The target was a pyruvate/ketoisovalerate oxidoreductase catalytic domain-containing protein from Alphaproteobacteria: MKTFEMRFSGAGGQGLQLCAKIFSRALTGEGYHVSMSQSYEPTSRGGLSRADIVAGDGTPDYPLTTDLDTVLILDQAAAEASDGLIRDDAMVIVDPRRTKSPPQGKFKVIELPLSETAISLGSERITNVVATGVIAELSDDIKLEIVEDALRAISPKKFLQLNMDALQAGVDLARGVKAA

The starting design was a 72-residue minibinder: SGKVYTEEELEEMYEELLPKAREVVKKQGLPISEKQIKDAIEFYVSVAKKYGLEVDDSDKEVLDIYFTQGLL

Structure prediction before any mutation:
């Protein structure tokens, strides 16, 4: 059984559950069996928030994450939350503006100006969609066009173009990494 | 793209959207301050200006999604 595990983590209010919803819809549309889980600390003012995906070509034996393949960290509040759970060859994507001390290990830490890019598009509030575009482009197991379709399907009509622009900005950041 | 807005029209849009946002926050019991509401409406207006969007009855549903699930 081929499985992979994704964690979208940061602070409350950063829309991390939406990241998981987008990828869950995309992966289900590709025929994956997807299990989602989430955790939210009691504090509403920037406490730890995370949403996790376990995806496989059959029903996963264990629905919670144990060895993360991809980790998004949008805030320092989440920097230590995945200690001991990140695979040696995982991709860990961080926003250095909000995460000054990212986790360290054998995994690859990719620092990208996610929130700065969102601000240039109009608001830090769309950092989650910029990050979604980065992950979609960098992931070998996920087709960009299926993520685009998922975002179109769940976006409110009035925000569709903003969301597609933010997704593309994330894709462009990722392509800069791949060309380096 | 749609309508091109004057500054006066943008201010009218802001004033129309503000009570809608307050209603959503109150109805949902959200821990969102008045400053955060005003900042969100400024952002909403900037998106409407950029993409030529009109204000209508659907804005309350969009604002509900915005405040409860993040921007999308």
């Amino acid at each position: 059984m081929k499985t992979f595990e994704m964690r979208f983590s940061g602070a409350g209010g950063q829309g991390l559950q939406l990241c998981a919803k987008i990828f869950s819809r995309a992966l289900t549309g590709e025929g994956y069996h997807v299990s989602m889980s989430q955790s939210y600390e009691p504090t509403s003012r920037g406490g730890l928030s995370r949403a996790d995906i376990v995806a496989g070509d059959g029903t996963p034996d264990y629905p919670l994450t144990t060895d993360l393949d991809t980790v998004l960290i949008l805030d320092q509040a989440a920097a230590e939350a995945s200690d001991g759970l990140i695979r040696d060859d995982a991709m860990v994507i961080v926003d250095p503006r909000r995460t000054k001390s990212p986790p360290q290990g054998k995994f690859k830490v990719i620092e990208l100006p996610l929130s700065e890019t969102a601000i240039s598009l109009g608001s830090e509030r769309i950092t989650n969609v910029v990050a979604t575009g980065v992950i979609a482009e960098l992931s070998d197991d996920i087709k960009l066009e299926i993520v685009e379709d998922a975002l179109r399907a769940i976006s409110p009509k009035k925000f569709l173009q903003l969301n597609m622009d933010a997704l593309q900005a994330g894709v462009d950041l990722a392509r800069g990494v791949k060309a380096a | 793209s749609g309508k091109v807005y004057t500054e006066e029209e943008l201010e009218e849009m802001y004033e129309e959207l503000l009570p809608k946002a307050r209603e959503v926050v109150k109805k949902q019991g959200l821990p969102i301050s008045e400053k955060q509401i005003k900042d969100a409406i400024e952002f909403y207006v900037s998106v409407a200006k950029k993409y030529g969007l009109e204000v209508d009855d659907s804005d309350k549903e969009v604002l509900d999604i915005y405040f409860t699930q993040g921007l999308l």

The site combined helical target residues, including L18, K158, F159, L162 and D165, with loop residues such as S123, R125 and P156. The binder faced it with helix 2, helix 3, the loop between them and its C-terminal tail. Structures and outcomes alike are computational: a prediction, not an assay, decided how each design ranked. Every swap below is in the binder.

## Design 1

The swaps F43S, E54K and L72R ranked worse than the starting design. Binder F43 had rested against target S123 and L162, L72 had touched target L18, and the backbone of E54 had hydrogen-bonded to target K158. The variant could not be placed reliably. Losing two hydrophobic side chains may have hurt, as may putting a positive charge near K158.

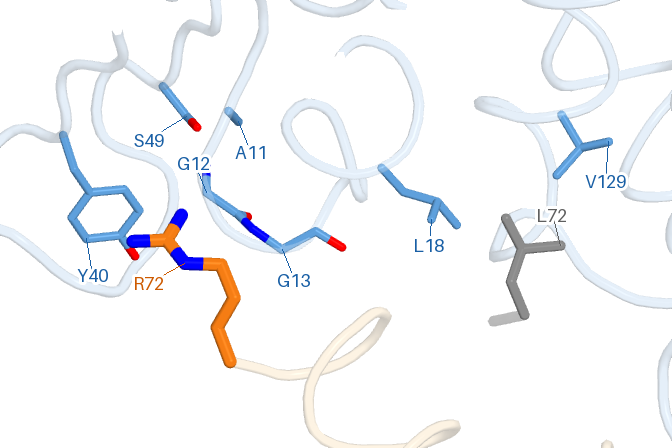
L72R overlaid on the earlier pose near target L18 and V129, with the old side chain gray, the new one orange and target residues blue. Each close-up shows one of several predicted models, with close polar atoms joined by dashes; the text counts only contacts that most of the models share.

## Design 2

F43L with Y51Q also ranked worse than the start. On helix 2, Y51 had lain against target Q161 and L162 and hydrogen-bonded to D165. Both swaps removed an aromatic ring from beside L162, which may explain why no dependable pose emerged, though their effects could not be separated.

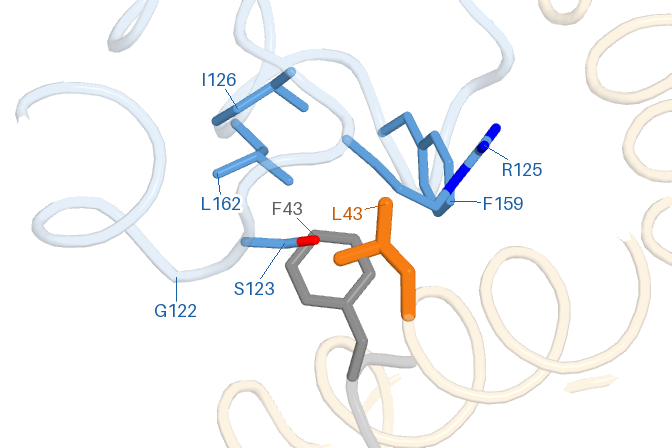
F43L beside target S123, F159 and L162.

## Design 3

Y44F and Y66L together were expected to enhance affinity. Without its hydroxyl, binder F44 kept its contact with target F159 and added K158. L66 made no consistent contact, giving up the tyrosine's hydrogen bond to target R125 and its packing on F159.

The binder also shifted. Its E61 replaced D56 and D59 as the salt-bridge partner of K158, and D64 replaced V62 against target P156. The gain may have come from this new seating as much as from either side chain. Both swaps were carried forward.

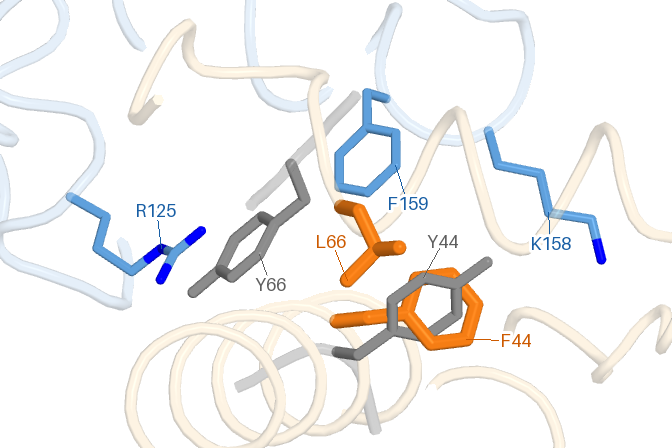
Y44F and Y66L with target R125, K158 and F159.

## Design 4

Adding D39E and T68Q to design 3 ranked far worse. Binder D39, on helix 2, had only grazed target R125, while T68, on helix 3, had packed against P156 and F159. Both swaps lengthened a polar side chain, and the pose became uncertain. The old contacts did not reveal which was responsible.

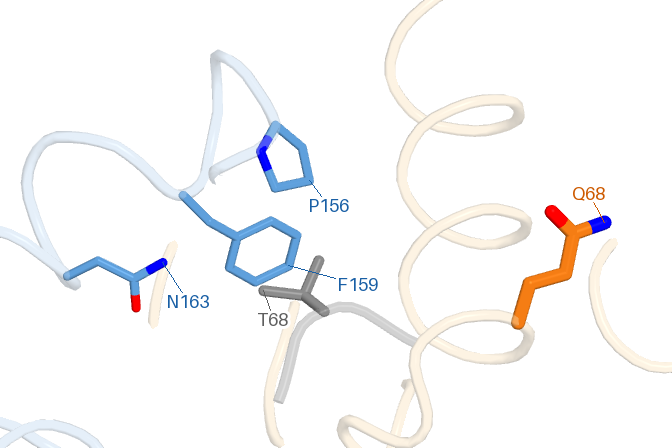
T68Q overlaid on the earlier pose, near target P156, F159 and N163.

## Design 5

K50A, F67W and T68Q, made on design 3, ranked far better. Binder F67 had found no stable partner, but the larger W67 reached target L18, I154 and P156, a nonpolar patch well suited to an indole ring. Q68 stayed against target F159 and hydrogen-bonded to N163. A50 only brushed target L121, whose backbone the lysine had hydrogen-bonded.

The pose moved again: the backbone of binder L72 gained a hydrogen bond to target K21, Q69 lost its bond to N163, and L71 left R125. No swap could be credited alone, but T68Q was evidently acceptable in this company. All three were kept, making this the best design so far.

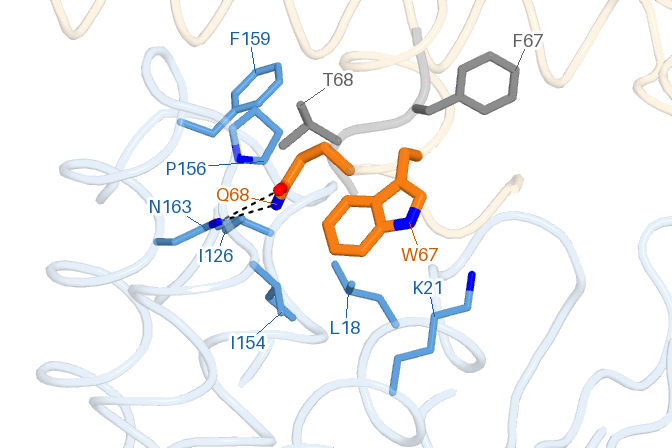
T68Q and F67W among target L18, I154, P156, F159 and N163.

## Design 6

D39E alone, made on design 5, was expected to reduce affinity sharply. Binder D39 had by then settled against target R125, and with glutamate no reliable pose was found. The charge was unchanged, so the extra methylene probably put the carboxylate in the wrong place. This also made D39E the likelier cause of the drop in design 4.

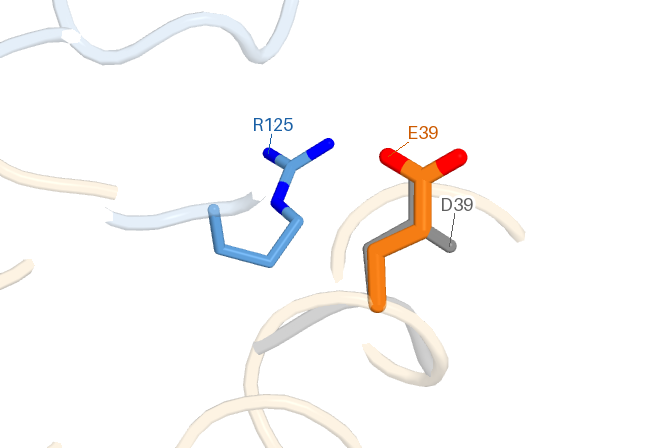
D39E overlaid on the earlier pose beside target R125.

## Design 7

The pair Y51L and W67V ranked far worse than design 5. Leucine could not reproduce the hydrogen bond from binder Y51 to target D165, and valine was probably too short to span target L18, I154 and P156 as W67 had. The placement was uncertain, suggesting that hydrophobic character alone was insufficient at one or both positions.

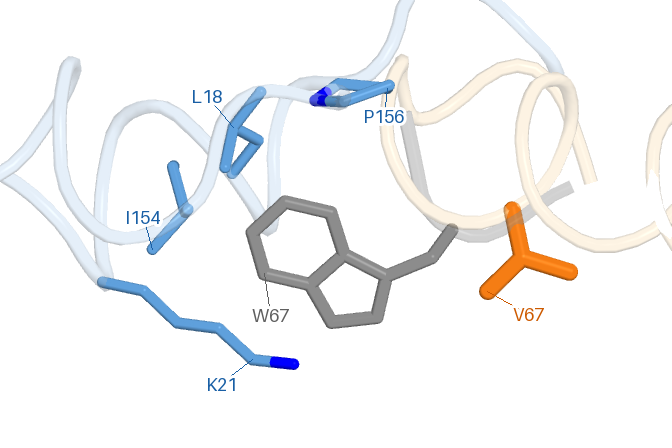
W67V facing target L18, K21, I154 and P156.

## Design 8

Predicted affinity fell steeply with F43L and E54S. In design 5, binder F43 sat among target S123, R125, F159 and L162, a space that leucine might fill less fully. E54 bonded to target K158 through its backbone, which serine could in principle also do. That pointed toward F43L, but with no trustworthy pose it remained an inference.

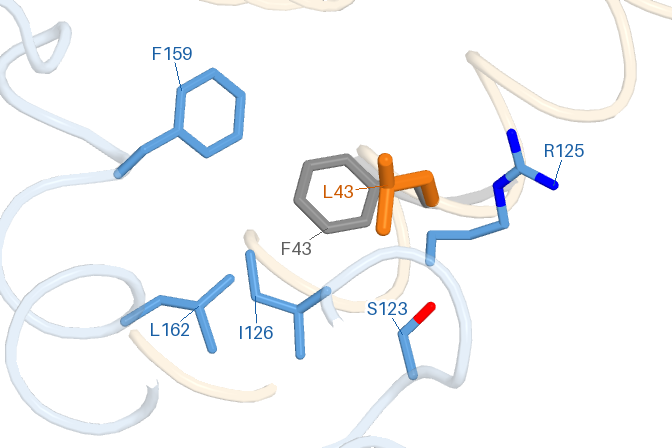
F43L overlaid on the earlier pose among target S123, R125, F159 and L162.

## Design 9

F43S, D64S and Q68R together ranked far below design 5. The serines removed the binder's ring at 43 and shortened the side chain at 64, which had rested on target P156. Arginine replaced the amide that had bonded to target N163 with a longer, charged group. Any of these could have left the binder without a well-defined pose.

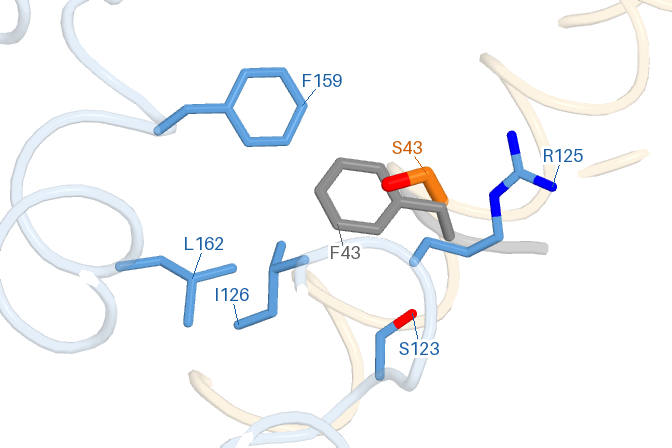
F43S near target S123, R125, F159 and L162.

## Design 10

Combining F43P, L53A and Q69D was expected to reduce affinity greatly. Binder L53 had made only slight contact with target K158, and Q69 had leaned on R125. The modelled complex was too uncertain to read. Proline was a natural suspect, since it both removed the F43 ring and was liable to distort helix 2.

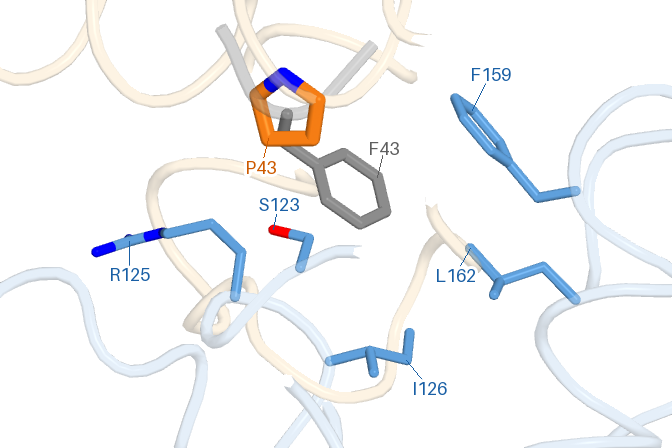
F43P overlaid on the earlier pose near target S123, R125, F159 and L162.

## Design 11

With V47D and Y51W, the ranking was far worse than for design 5. Binder V47 had packed against target F159 and L162, nonpolar neighbours that would poorly compensate a buried carboxylate. Tryptophan kept position 51 aromatic but lacked the hydroxyl suited to bonding with target D165. Either change might account for the lack of a reliable pose.

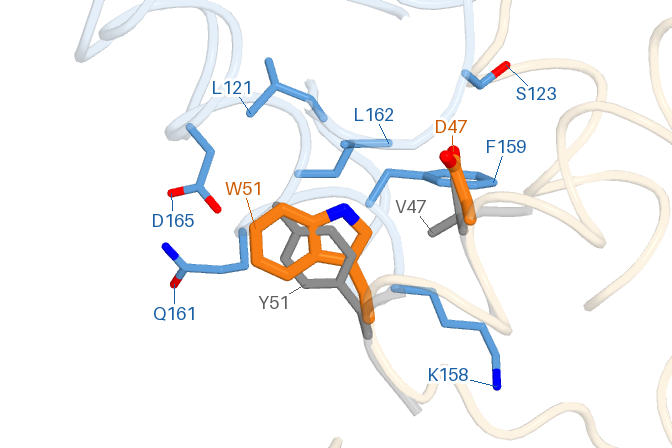
Y51W and V47D overlaid on the earlier pose near target F159, Q161, L162 and D165.

## Design 12

D39E paired with D59E ranked far worse than design 5 and gave no clear placement. Binder D59, on helix 3, had no lasting contact with the target. Lengthening D39 beside target R125 had already caused a large drop alone, so this said little about position 59 except that glutamate there did not rescue it.

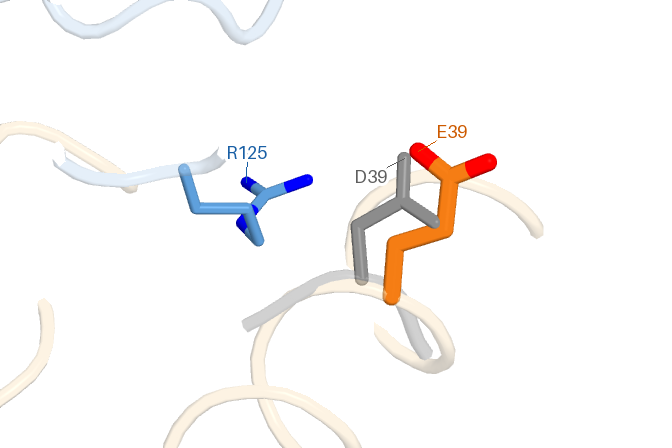
D39E next to target R125.

## Design 13

The single swap Q68H was expected to reduce affinity substantially. Binder Q68 had packed on target F159 and hydrogen-bonded to N163, whereas H68 only skimmed L18, I154, P156 and N163. Histidine can form hydrogen bonds, but its rigid ring apparently could not match the reach and geometry of the flexible amide.

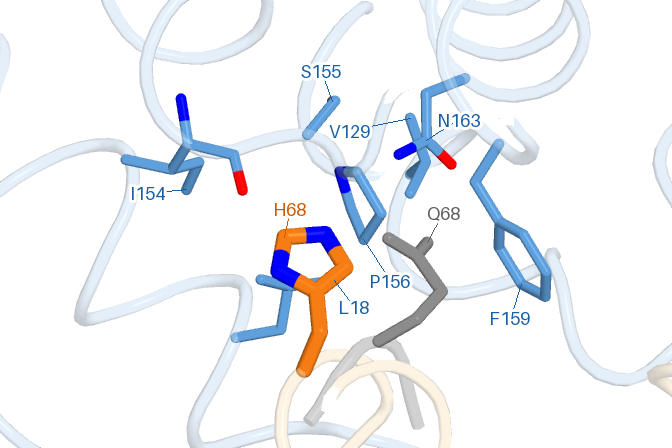
Q68H among target L18, I154, P156, F159 and N163.

## Design 14

F43E, L53Y and I65V ranked far worse than design 5, with an unresolved pose. Binder L53 and I65 had only lightly touched target K158 and F159, respectively, while F43 had been central. Glutamate might have paired with target R125, but it also put a charge against F159 and L162, plausibly the greater cost.

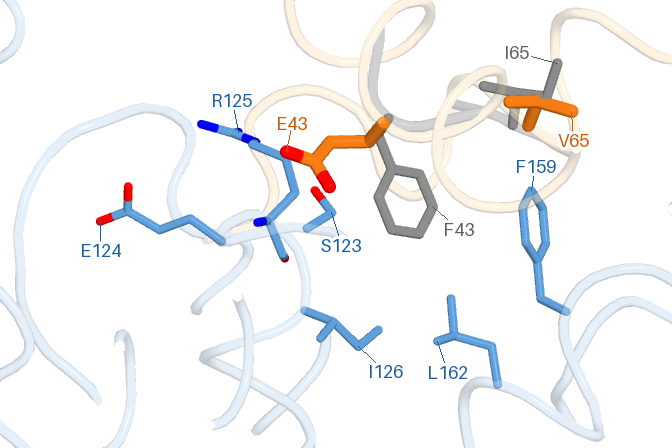
F43E and I65V overlaid on the earlier pose near target R125, F159 and L162.

## Design 15

V55Y, made on design 5, was expected to enhance affinity markedly. In the loop between helices 2 and 3, binder V55 had made no regular target contact, and Y55 only grazed target K158. Elsewhere, binder Q69 gained a hydrogen bond to the backbone of target R125, and V47 lost contact with F159.

These small changes did not readily explain so large a gain. The tyrosine may have steadied the loop or the seating of the helices. It was carried forward in the new best design so far.

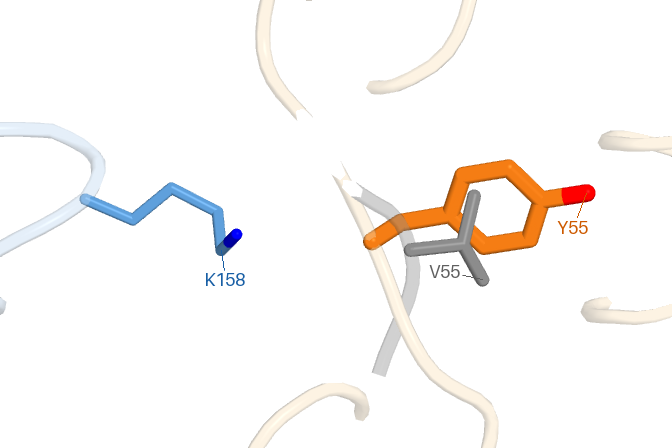
V55Y beside target K158.

## Design 16

D39N and L72I ranked far worse than design 15, where binder D39 formed a salt bridge with target R125. Asparagine kept the size but removed the charge. L72 had bonded to target K21 through its backbone, which isoleucine retained. The lost salt bridge was thus the simpler explanation, although no firm pose was available to check it.

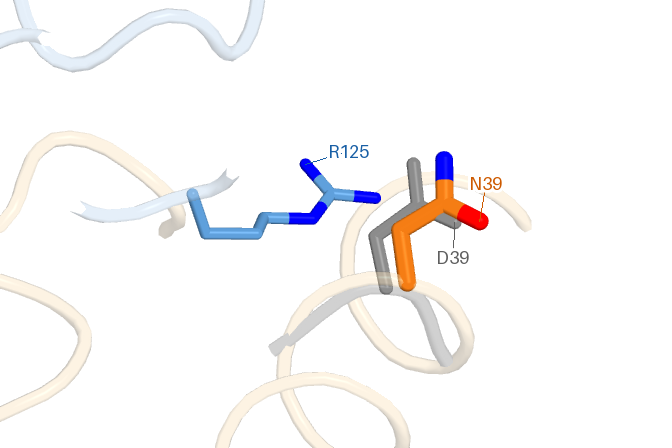
D39N beside target R125.

## Design 17

Relative to design 15, V47K with D64Y was expected to reduce affinity considerably. Lysine put a long, charged side chain where binder V47 had met target L162, and tyrosine added bulk where D64 had met P156. The binder could not be positioned with confidence. As in design 11, a charge at 47 was a plausible but unisolated cause.

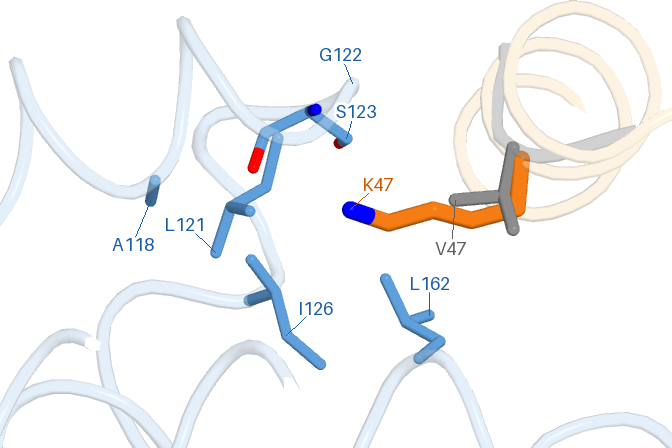
V47K overlaid on the earlier pose near target L121, S123 and L162.

## Design 18

D39L and Q68R ranked far worse than design 15 and left the pose in doubt. Leucine could not form the salt bridge to target R125, and arginine replaced the glutamine that had fitted against target F159 and N163. Both positions had already proved sensitive to single swaps, so both may have contributed.

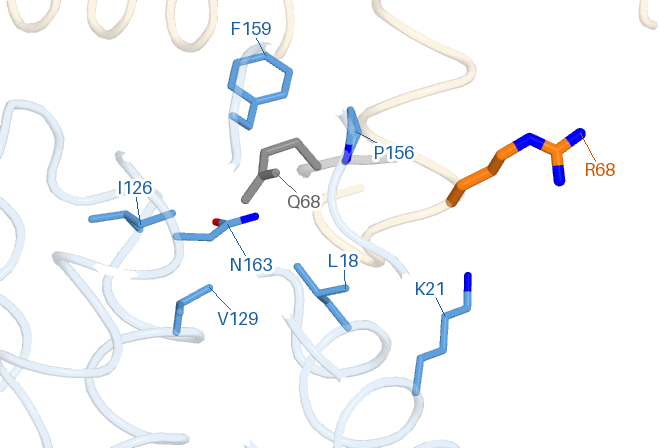
Q68R overlaid on the earlier pose near target P156, F159 and N163.

## The resulting design

Design 15 was the best overall, carrying Y44F, K50A, V55Y, Y66L, F67W and T68Q. It ranked far better than the start, and its interface was predicted with confidence.

Its sequence was: SGKVYTEEELEEMYEELLPKAREVVKKQGLPISEKQIKDAIEFFVSVAKAYGLEYDDSDKEVLDILWQQGLL

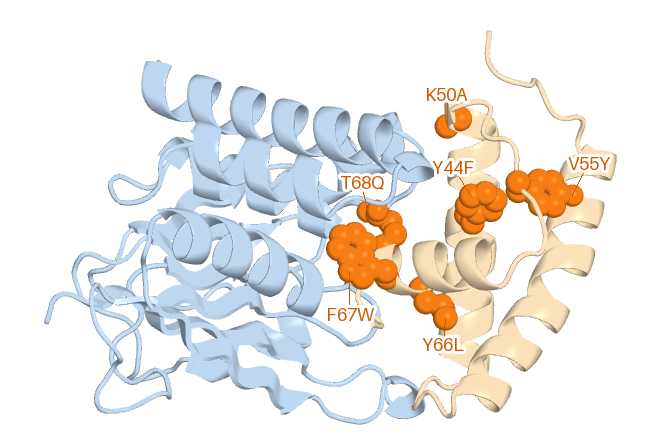
The final complex, with the target pale blue, the binder pale orange and side chains that differ from the start shown as orange spheres.

## What this target wants

The predictions favored nonpolar cover over target F159 and L162, supplied by binder F43, F44, V47 and I65, with Y51 adding a hydrogen bond to target D165. They also favored a large aromatic, W67, on target L18, I154 and P156. Most of this evidence came from combined swaps.

Single swaps gave firmer support to three binder positions: a short acid at 39 for target R125, glutamine at 68 for F159 and N163, and tyrosine at 55, for reasons that remained unclear. Around the edge, binder E61 and the E54 backbone held target K158, Q69 bonded to the R125 backbone, and the L72 backbone met K21.

The predictions disfavored glutamate at 39 and histidine at 68, each tested alone. Designs also ranked worse whenever they neutralized D39, replaced F43 or Y51, charged position 47, shrank W67 or put arginine at 68, though always alongside other swaps.